# Mutating a minibinder against PqqD

The surface this binder covers on coenzyme PQQ synthesis protein D (PqqD) from Stella has two parts: a patch of β-strands near the N-terminus, and a short helix with flanking loops much later in the chain. The 91-residue minibinder lays its second and third helices across them. All structures here are computed, and every change in binding is a model's estimate rather than a measurement.

Target sequence: MYLSDDTRLVARGNPIVHETLDGEAVIINLKSGTYYSLQGVGAVLWQQIVDSTTVAELRRRIADEAALPADTAAAAIDTFVAGLLGEDLALADPVPAGKPAPSTQLPADLTQLLTLQSFTDVQELLALDPVHDVDEVGWPVKAADLPDPATKA

Starting binder: SSIDRLKQAIKDFKEWMKEQKKKGYIDREELRDILLEIRNLFFEARRDNKDSKAGMKEIGEIYPEYRPDFISAIKEYIHFKRKRKREEAAQ

Predicted complex (target, then binder):
């Protein structure tokens, strides 16, 4: 079994930032410049992980929310969590070994809600987060290494 | 002060965002320029106040309030970009 029921999950801290806005979980990896989105039940499951949860609690939640058989819910959570771990957005204790079995038994709309949507075309904008600059430059800072808003040739 | 300029720029950004939401469009270059200005003001405020406990505390209180606004603006930019793409595909 890829994930045991007792496995604990938490959202990763820096360089991961996240905010839930209007029912959408927005998750950003400031190091990679990747913007992720989860909606609907995917955002609900993410918030549980932000609040620290177990795999058992996630499996129960999706089974109830989507009226799924227990084995279908377990496979859905395994795939969902593997996606988060594969993108370094969450931490698992213990760390799972291997990879989840493919899950093909979900309605298409539920599969979409449980799949991270990712965007890399806003990396330039994400790089403008002030925390990102402090982390990249470190302490102490050389003047020649500082970014300039109006860098000109 | 550099902290005062930072606070004003964030306030102006929030008002600008309200106007962009009303018109349903966010210009990428305008957004980039505003975010860049605020990033530079954070940097200036930190540099000017590196030896000030009160100044660094104040800056540390500003950033957590700014971050949701930063994320929201990028979210709204993506939202309007996707909406426009769907409208073009539907003709």
């Amino acid at each position: 079994m890829y994930l045991s029921d007792d496995t604990r999950l938490v959202a990763r801290g820096n360089p991961i930032v996240h905010e839930t806005l209007d029912g959408e979980a927005v998750i950003i990896n400031l190091k990679s410049g990747t913007y992720y989105s989860l909606q609907g039940v995917g955002a609900v499951l993410w918030q549980q992980i932000v609040d620290s949860t177990t795999v058992a609690e996630l499996r129960r939640r999706i089974a109830d929310e989507a009226a799924l058989p227990a084995d279908t819910a377990a496979a859905a959570i395994d795939t969902f969590v593997a996606g988060l771990l594969g993108e370094d957005l969450a931490l698992a204790d213990p760390v799972p070994a291997g990879k989840p079995a493919p899950s093909t038994q979900l309605p298409a709309d539920l599969t979409q809600l449980l799949t991270l949507q990712s965007f890399t075309d806003v990396q330039e904008l994400l790089a403008l987060d002030p925390v990102h600059d402090v982390d990249e430059v470190g302490w102490p800072v050389k003047a020649a290494d500082l970014p300039d808003p109006a860098t000109k040739a | 002060s550099s902290i005062d300029r930072l606070k004003q720029a964030i306030k102006d950004f929030k008002e600008w965002m309200k106007e962009q939401k009303k018109k349903g469009y966010i210009d990428r270059e305008e957004l980039r320029d505003i975010l860049l200005e605020i990033r530079n003001l954070f940097f200036e405020a930190r540099r000017d106040n590196k030896d000030s406990k009160a100044g660094m505390k104040e800056i540390g209180e500003i950033y957590p309030e700014y971050r949701p606004d930063f994320i929201s603006a990028i979210k709204e930019y993506i939202h309007f970009k996707r909406k426009r793409k769907r409208e073009e595909a539907a003709q």

At the start, the binder's second helix runs along PqqD's E124, L125, L128 and P130. Its third helix meets the same segment and reaches across to the target's strands at V26, I28 and Y35. Each candidate is made from the parent, the best design so far.

1. Relative to the parent, I74→F + I78→G is predicted to strongly disfavor complex formation. Both sites are on the third helix. F74 keeps the target's V122, L125 and L126 but loses Y35, while G78 gives up all of the isoleucine's packing against PqqD's Y35, F119 and V122. Glycine probably leaves a hole and weakens the helix, though the bulkier F74 may share the blame. The parent stays.

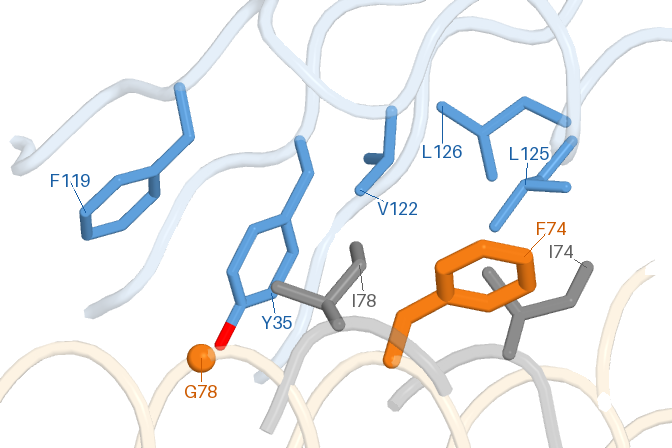
I74→F + I78→G, with old side chains gray, new ones orange, and target residues Y35, F119, V122, L125 and L126 blue. In every panel, a dashed line is a polar contact in that particular model; only those that persist from model to model count as bonds in the text.

2. Note on L36→M + R39→N: predicted binding goes down. Both second-helix positions still touch PqqD's L128, and N39 adds P130, but the arginine's salt bridge to target D133 is gone. A short, neutral amide may be a poor substitute for that long, charged side chain, although the methionine's effect cannot be separated out. Neither mutation is kept.

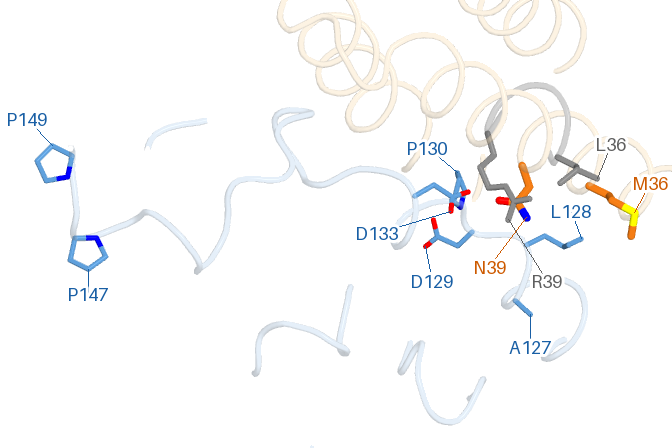
L36→M + R39→N near target L128, P130 and D133.

3. Let's talk about R32→E. It makes little difference to modelled binding. This second-helix residue loses its salt bridge to PqqD's E124 and continues to lean on L125. Since even a charge reversal is tolerated, that bridge probably contributes little. The parent keeps R32.

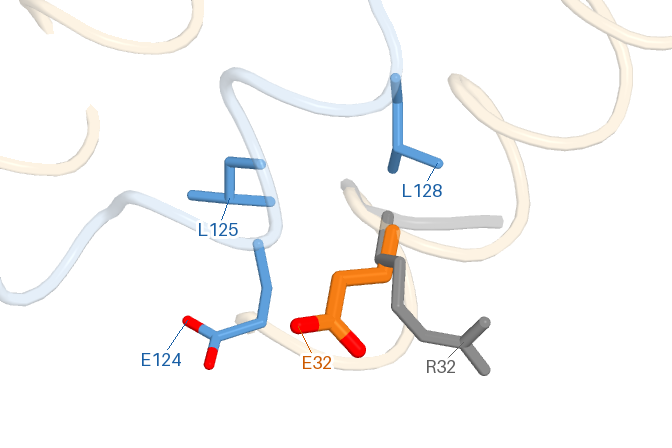
R32→E beside target E124, L125 and L128.

4. Put simply, Y66→V is predicted to make the binder stick much less tightly. The tyrosine, on the third helix, rests against PqqD's P130, whereas valine makes no lasting contact. Aromatic rings pack well on proline, and a short, β-branched side chain likely cannot span the gap. Y66 stays.

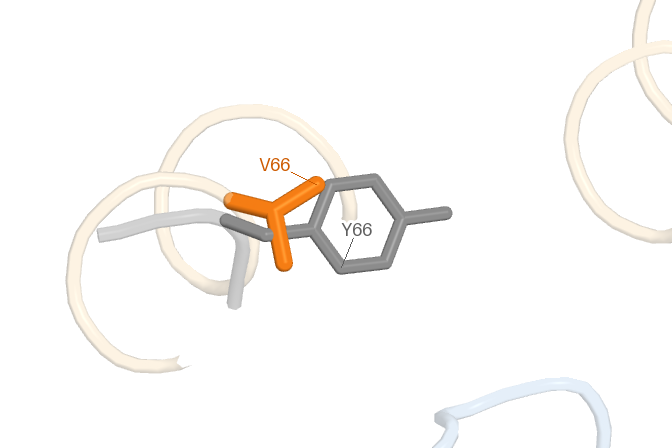
Y66→V, with the parent overlaid on the new pose and no target residue near enough to draw.

5. Compared with the parent, R39→S + N40→S + Y63→K appears in the model to disfavor the complex severely. R39 had engaged PqqD's L128 and D133, and N40 only grazed P149. On the third helix, Y63 had hydrogen-bonded to target D129 and covered D129, P130 and V131. None of the replacements holds a contact, and the binder docks differently. Losing two holds on the same stretch is the likely cause, and the candidate is dropped.

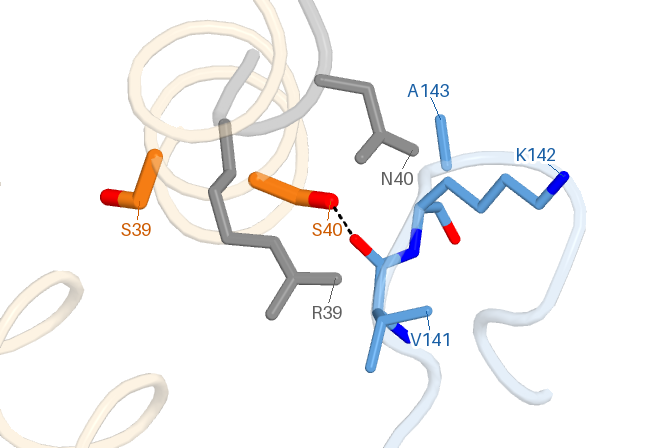
R39→S + N40→S near target V141, K142 and A143, with the parent overlaid on the new pose.

6. A note on R39→I + Y66→I + I74→V: computed binding falls sharply. The original residues touched PqqD's L128 and D133, its P130, and its hydrophobic patch around V122, respectively. The model cannot place this candidate reliably, so there are no new contacts to interpret. Shortening three interface side chains at once may remove too much packing. The starting design remains the parent.

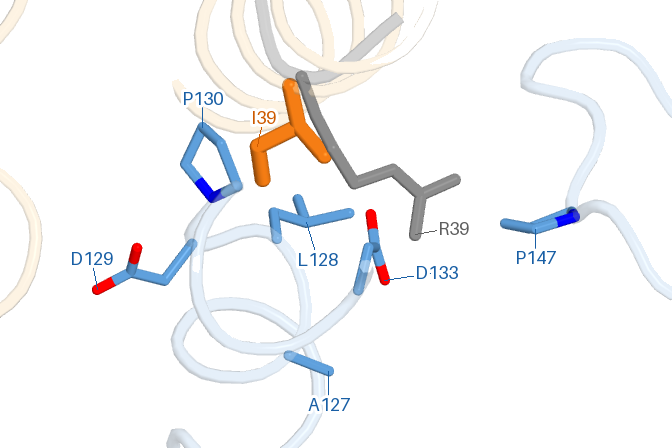
R39→I laid onto the parent's pose, near target L128, P130 and D133.

7. Consider I78→L + R82→H. The pair helps predicted binding. On the third helix, L78 retains PqqD's Y35 and V122 and trades F119 for the strand residues V26 and I28. H82 keeps the arginine's contact with target F119, adds E24 and Y35, and hydrogen-bonds to that tyrosine. The pose shifts, and fuller coverage of the strands plausibly explains the gain, though neither mutation is tested alone. This becomes the parent.

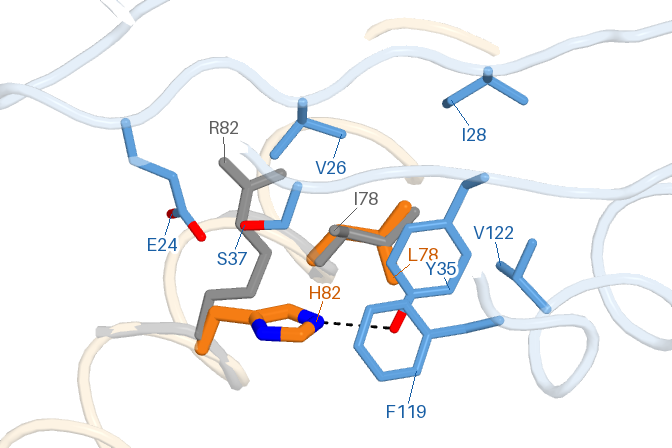
I78→L + R82→H among target E24, V26, I28, Y35 and F119, with the earlier binder overlaid on the new pose.

8. In short, L35→R is expected to loosen the binder's hold greatly. The second-helix leucine lay against PqqD's L128. Arginine still touches that residue, hydrogen-bonds to its backbone and reaches target D129, but the binder shifts, separating its R39 from target D133 and its Y66 from target P130. Fitting a long, charged group into this nonpolar contact seems to cost more than the hydrogen bond returns. L35 stays.

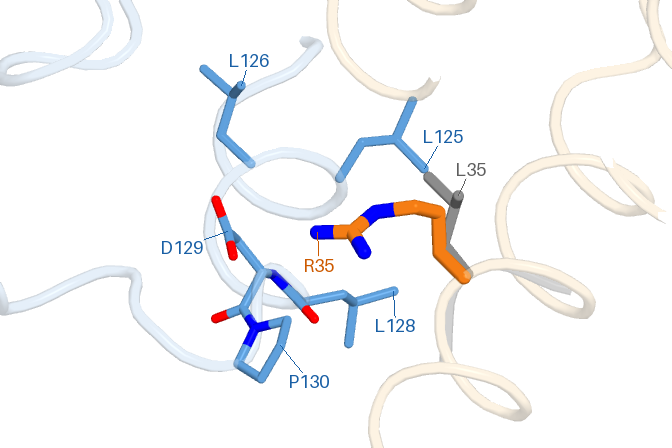
L35→R beside target L125, L126, L128, D129 and P130.

9. Relative to the parent, E65→D seems to leave modelled complex formation unaffected. Neither acid makes a steady contact with PqqD from this third-helix position, and the charge is conserved, so the target probably sees little difference. The mutation is not carried forward.

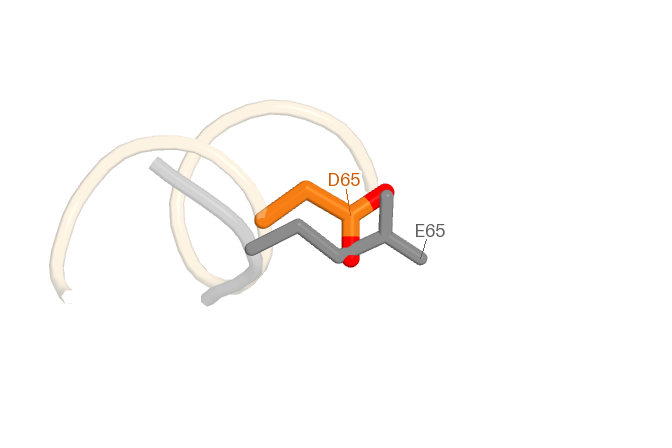
E65→D, with no target residue close enough to show.

10. Note on F42→Y + R86→L: predicted binding drops. On the second helix, Y42 keeps PqqD's P130 but loses W139. Near the end of the third, leucine gives up the arginine's salt bridge to target E24 and its contact with Q39. The pose shifts, and binder R39 also loses its bridge to target D133. Either the added hydroxyl or the missing charge could be responsible, and both mutations are set aside.

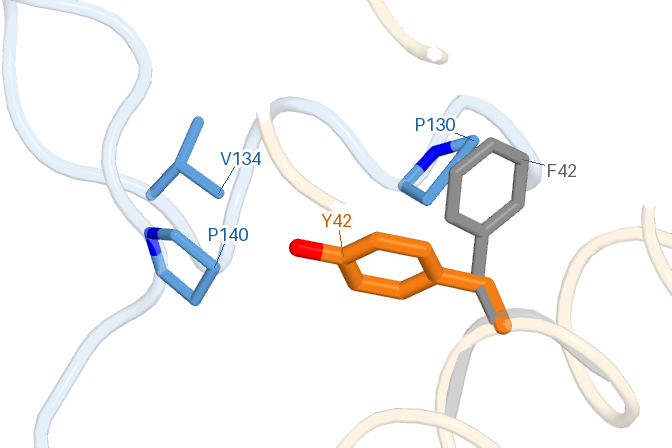
F42→Y near target P130, V134 and P140, with the parent overlaid on the new pose.

11. Let's turn to P64→E. It hardly changes computed binding. The third-helix proline touched P147 in PqqD's C-terminal stretch, and glutamate finds no regular partner. Binder R67 also loses a salt bridge to target D129, which suggests that both interactions are dispensable. The parent is unchanged.

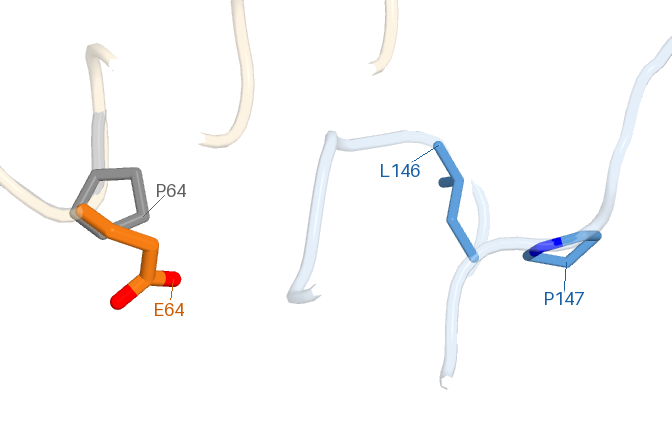
P64→E beside target L146 and P147.

12. Put simply, R46→A is predicted to leave the binder sticking about as before. Alanine still touches PqqD's W139 from the second helix, as arginine did, and binder F43 joins it there. The long side chain and its charge therefore appear unnecessary, but with no clear gain the parent keeps R46.

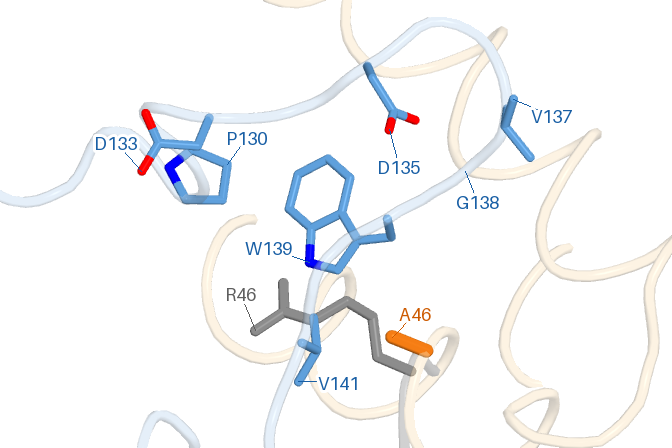
R46→A near target D133, D135, W139 and V141.

13. Against the parent, K75→F is predicted to favor complex formation. In the parent, this third-helix lysine touches only PqqD's E19. Phenylalanine keeps that contact and spreads over target V17, H18, V26 and I28. This strand surface is substantially nonpolar, so a hydrophobic ring likely covers it better than a charged side chain can. Here the gain traces to a single mutation, and the candidate becomes the parent.

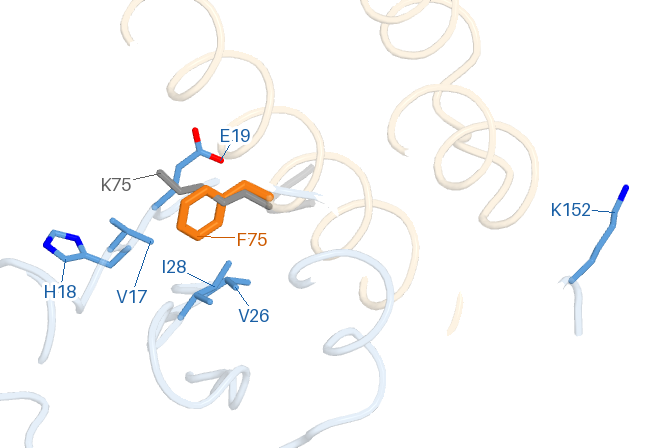
K75→F with target V17, H18, E19, V26 and I28.

14. As for F70→W + F75→I + E76→N, predicted binding stays put. All three lie on the third helix. W70 holds PqqD's L126 and D129 but loses L128, and I75 keeps the strand contacts apart from target V17. N76 removes a negative charge close to target E19 while scarcely touching the surface. Small gains and losses may cancel, and position 75 seems not to require a ring. The parent stays.

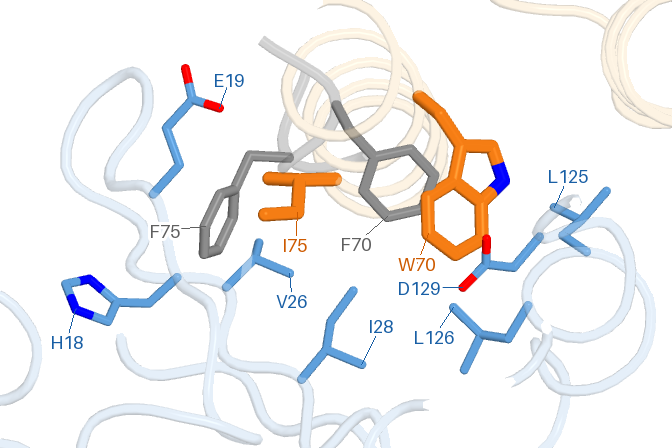
F70→W + F75→I among target H18, E19, V26, I28, L126 and D129.

15. Let's talk about P64→I + L78→N. The pair badly hurts modelled binding. I64 picks up PqqD's L146, but N78 retains only Y35, abandoning the leucine's contacts with target V26, I28 and V122. Position 64 has already tolerated a substitution, so the likelier culprit is the polar amide in a hydrophobic site. The candidate is dropped.

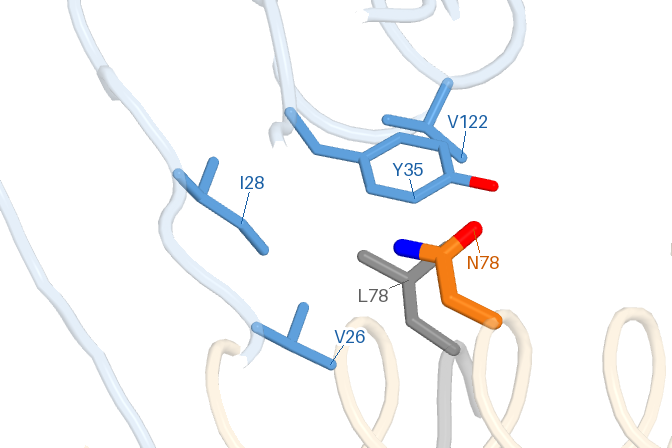
L78→N with target V26, I28, Y35 and V122.

16. Simply put, E29→W + R32→M + L78→F is expected to make the binder stick less tightly. On the second helix, W29 gains PqqD's K152, and M32 touches E124 as well as L125. F78 keeps the target's strands but loses V122, the pose shifts, and binder R28 loses its salt bridge to target E124. The ring may fit poorly where leucine spanned both surfaces, though three mutations leave the cause uncertain. None is kept.

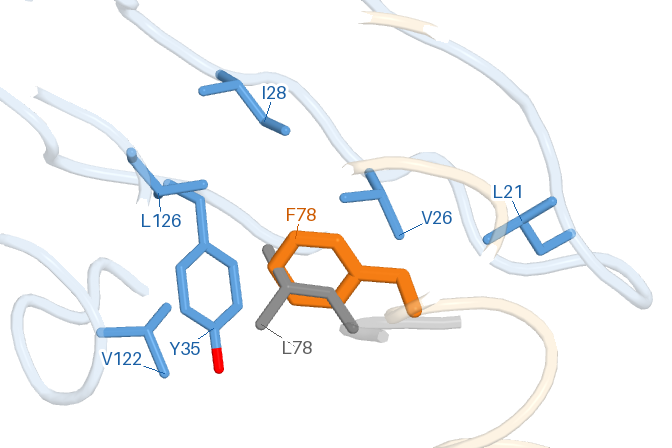
L78→F among target L21, V26, I28, Y35, V122 and L126.

17. Relative to the parent, R46→W + M56→W seems to leave predicted complex formation much the same. W46 exchanges the arginine's contact with PqqD's W139 and backbone hydrogen bond to V141 for packing against P130 and L146. On the third helix, W56 reaches target P140, where methionine had no partner. Extra bulk facing this C-terminal region apparently buys little, and the parent stands.

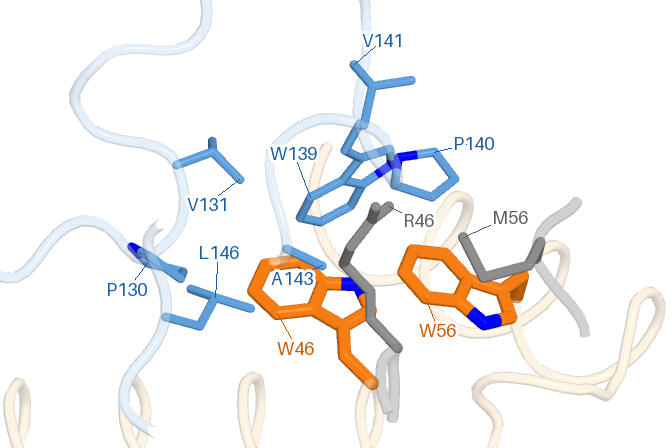
R46→W + M56→W near target P130, W139, P140, V141 and L146.

18. Note on F75→M + E76→H + L78→I: predicted binding goes up. M75 and I78 touch the same target residues as their predecessors, while H76 removes the acid near PqqD's E19 and settles against L21. The pose shifts, and the binder gains packing between I74 and target V122, a hydrogen bond from K81 to target Y35, and a salt bridge from K83 to target D22. Less repulsion and a closer hydrophobic fit may both contribute, but no mutation is isolated. All three are kept.

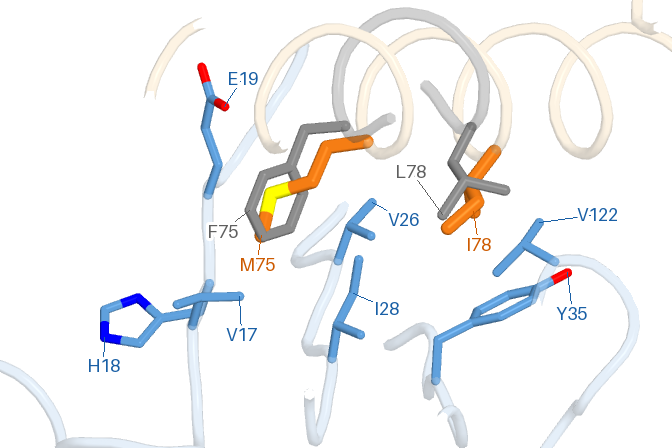
F75→M + L78→I against target V17, H18, E19, V26, I28, Y35 and V122.

Candidate 18 is the best design overall, with far better predicted binding than the start and a confidently modelled interface. Because position 78 has returned to isoleucine, the net change is K75→M + E76→H + R82→H.

Final binder: SSIDRLKQAIKDFKEWMKEQKKKGYIDREELRDILLEIRNLFFEARRDNKDSKAGMKEIGEIYPEYRPDFISAIMHYIHFKHKRKREEAAQ

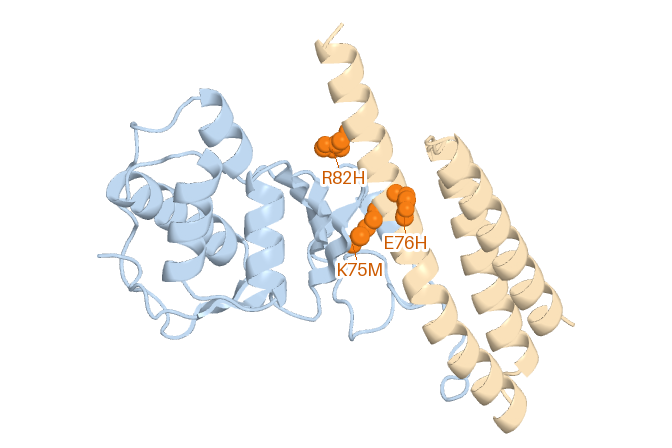
The final complex, with PqqD pale blue, the binder pale orange, and the side chains that differ from the start as orange spheres.

The predictions favor a binder whose third helix presents hydrophobic side chains to PqqD's strands. Position 75 gives the clearest evidence: phenylalanine improves on lysine over target V17, V26 and I28, and methionine covers the same ground. Position 78 does best with leucine or isoleucine, bridging the strands and target V122, whereas candidates with glycine, asparagine or phenylalanine there all fare worse. Around this core, the best model has H76 on target L21, H82 hydrogen-bonded to target Y35, and K81, K83 and R86 paired with target D121, D22 and E24, although none of these is tested alone.

On PqqD's short helix and the loop after it, the predictions favor keeping the original packing. The binder's nonpolar L35 on target L128 and aromatic Y66 on target P130 are each supported by a single mutation. Its R39, F42, Y63 and I74 also look worth preserving, on weaker evidence from combined mutations. Binder positions 32, 46, 64 and 65 tolerate the changes tried. The predictions argue against placing polar or charged groups in the hydrophobic contacts or shortening the side chains that reach the target's P130 loop, and they show no benefit from adding bulk toward its C-terminal tail.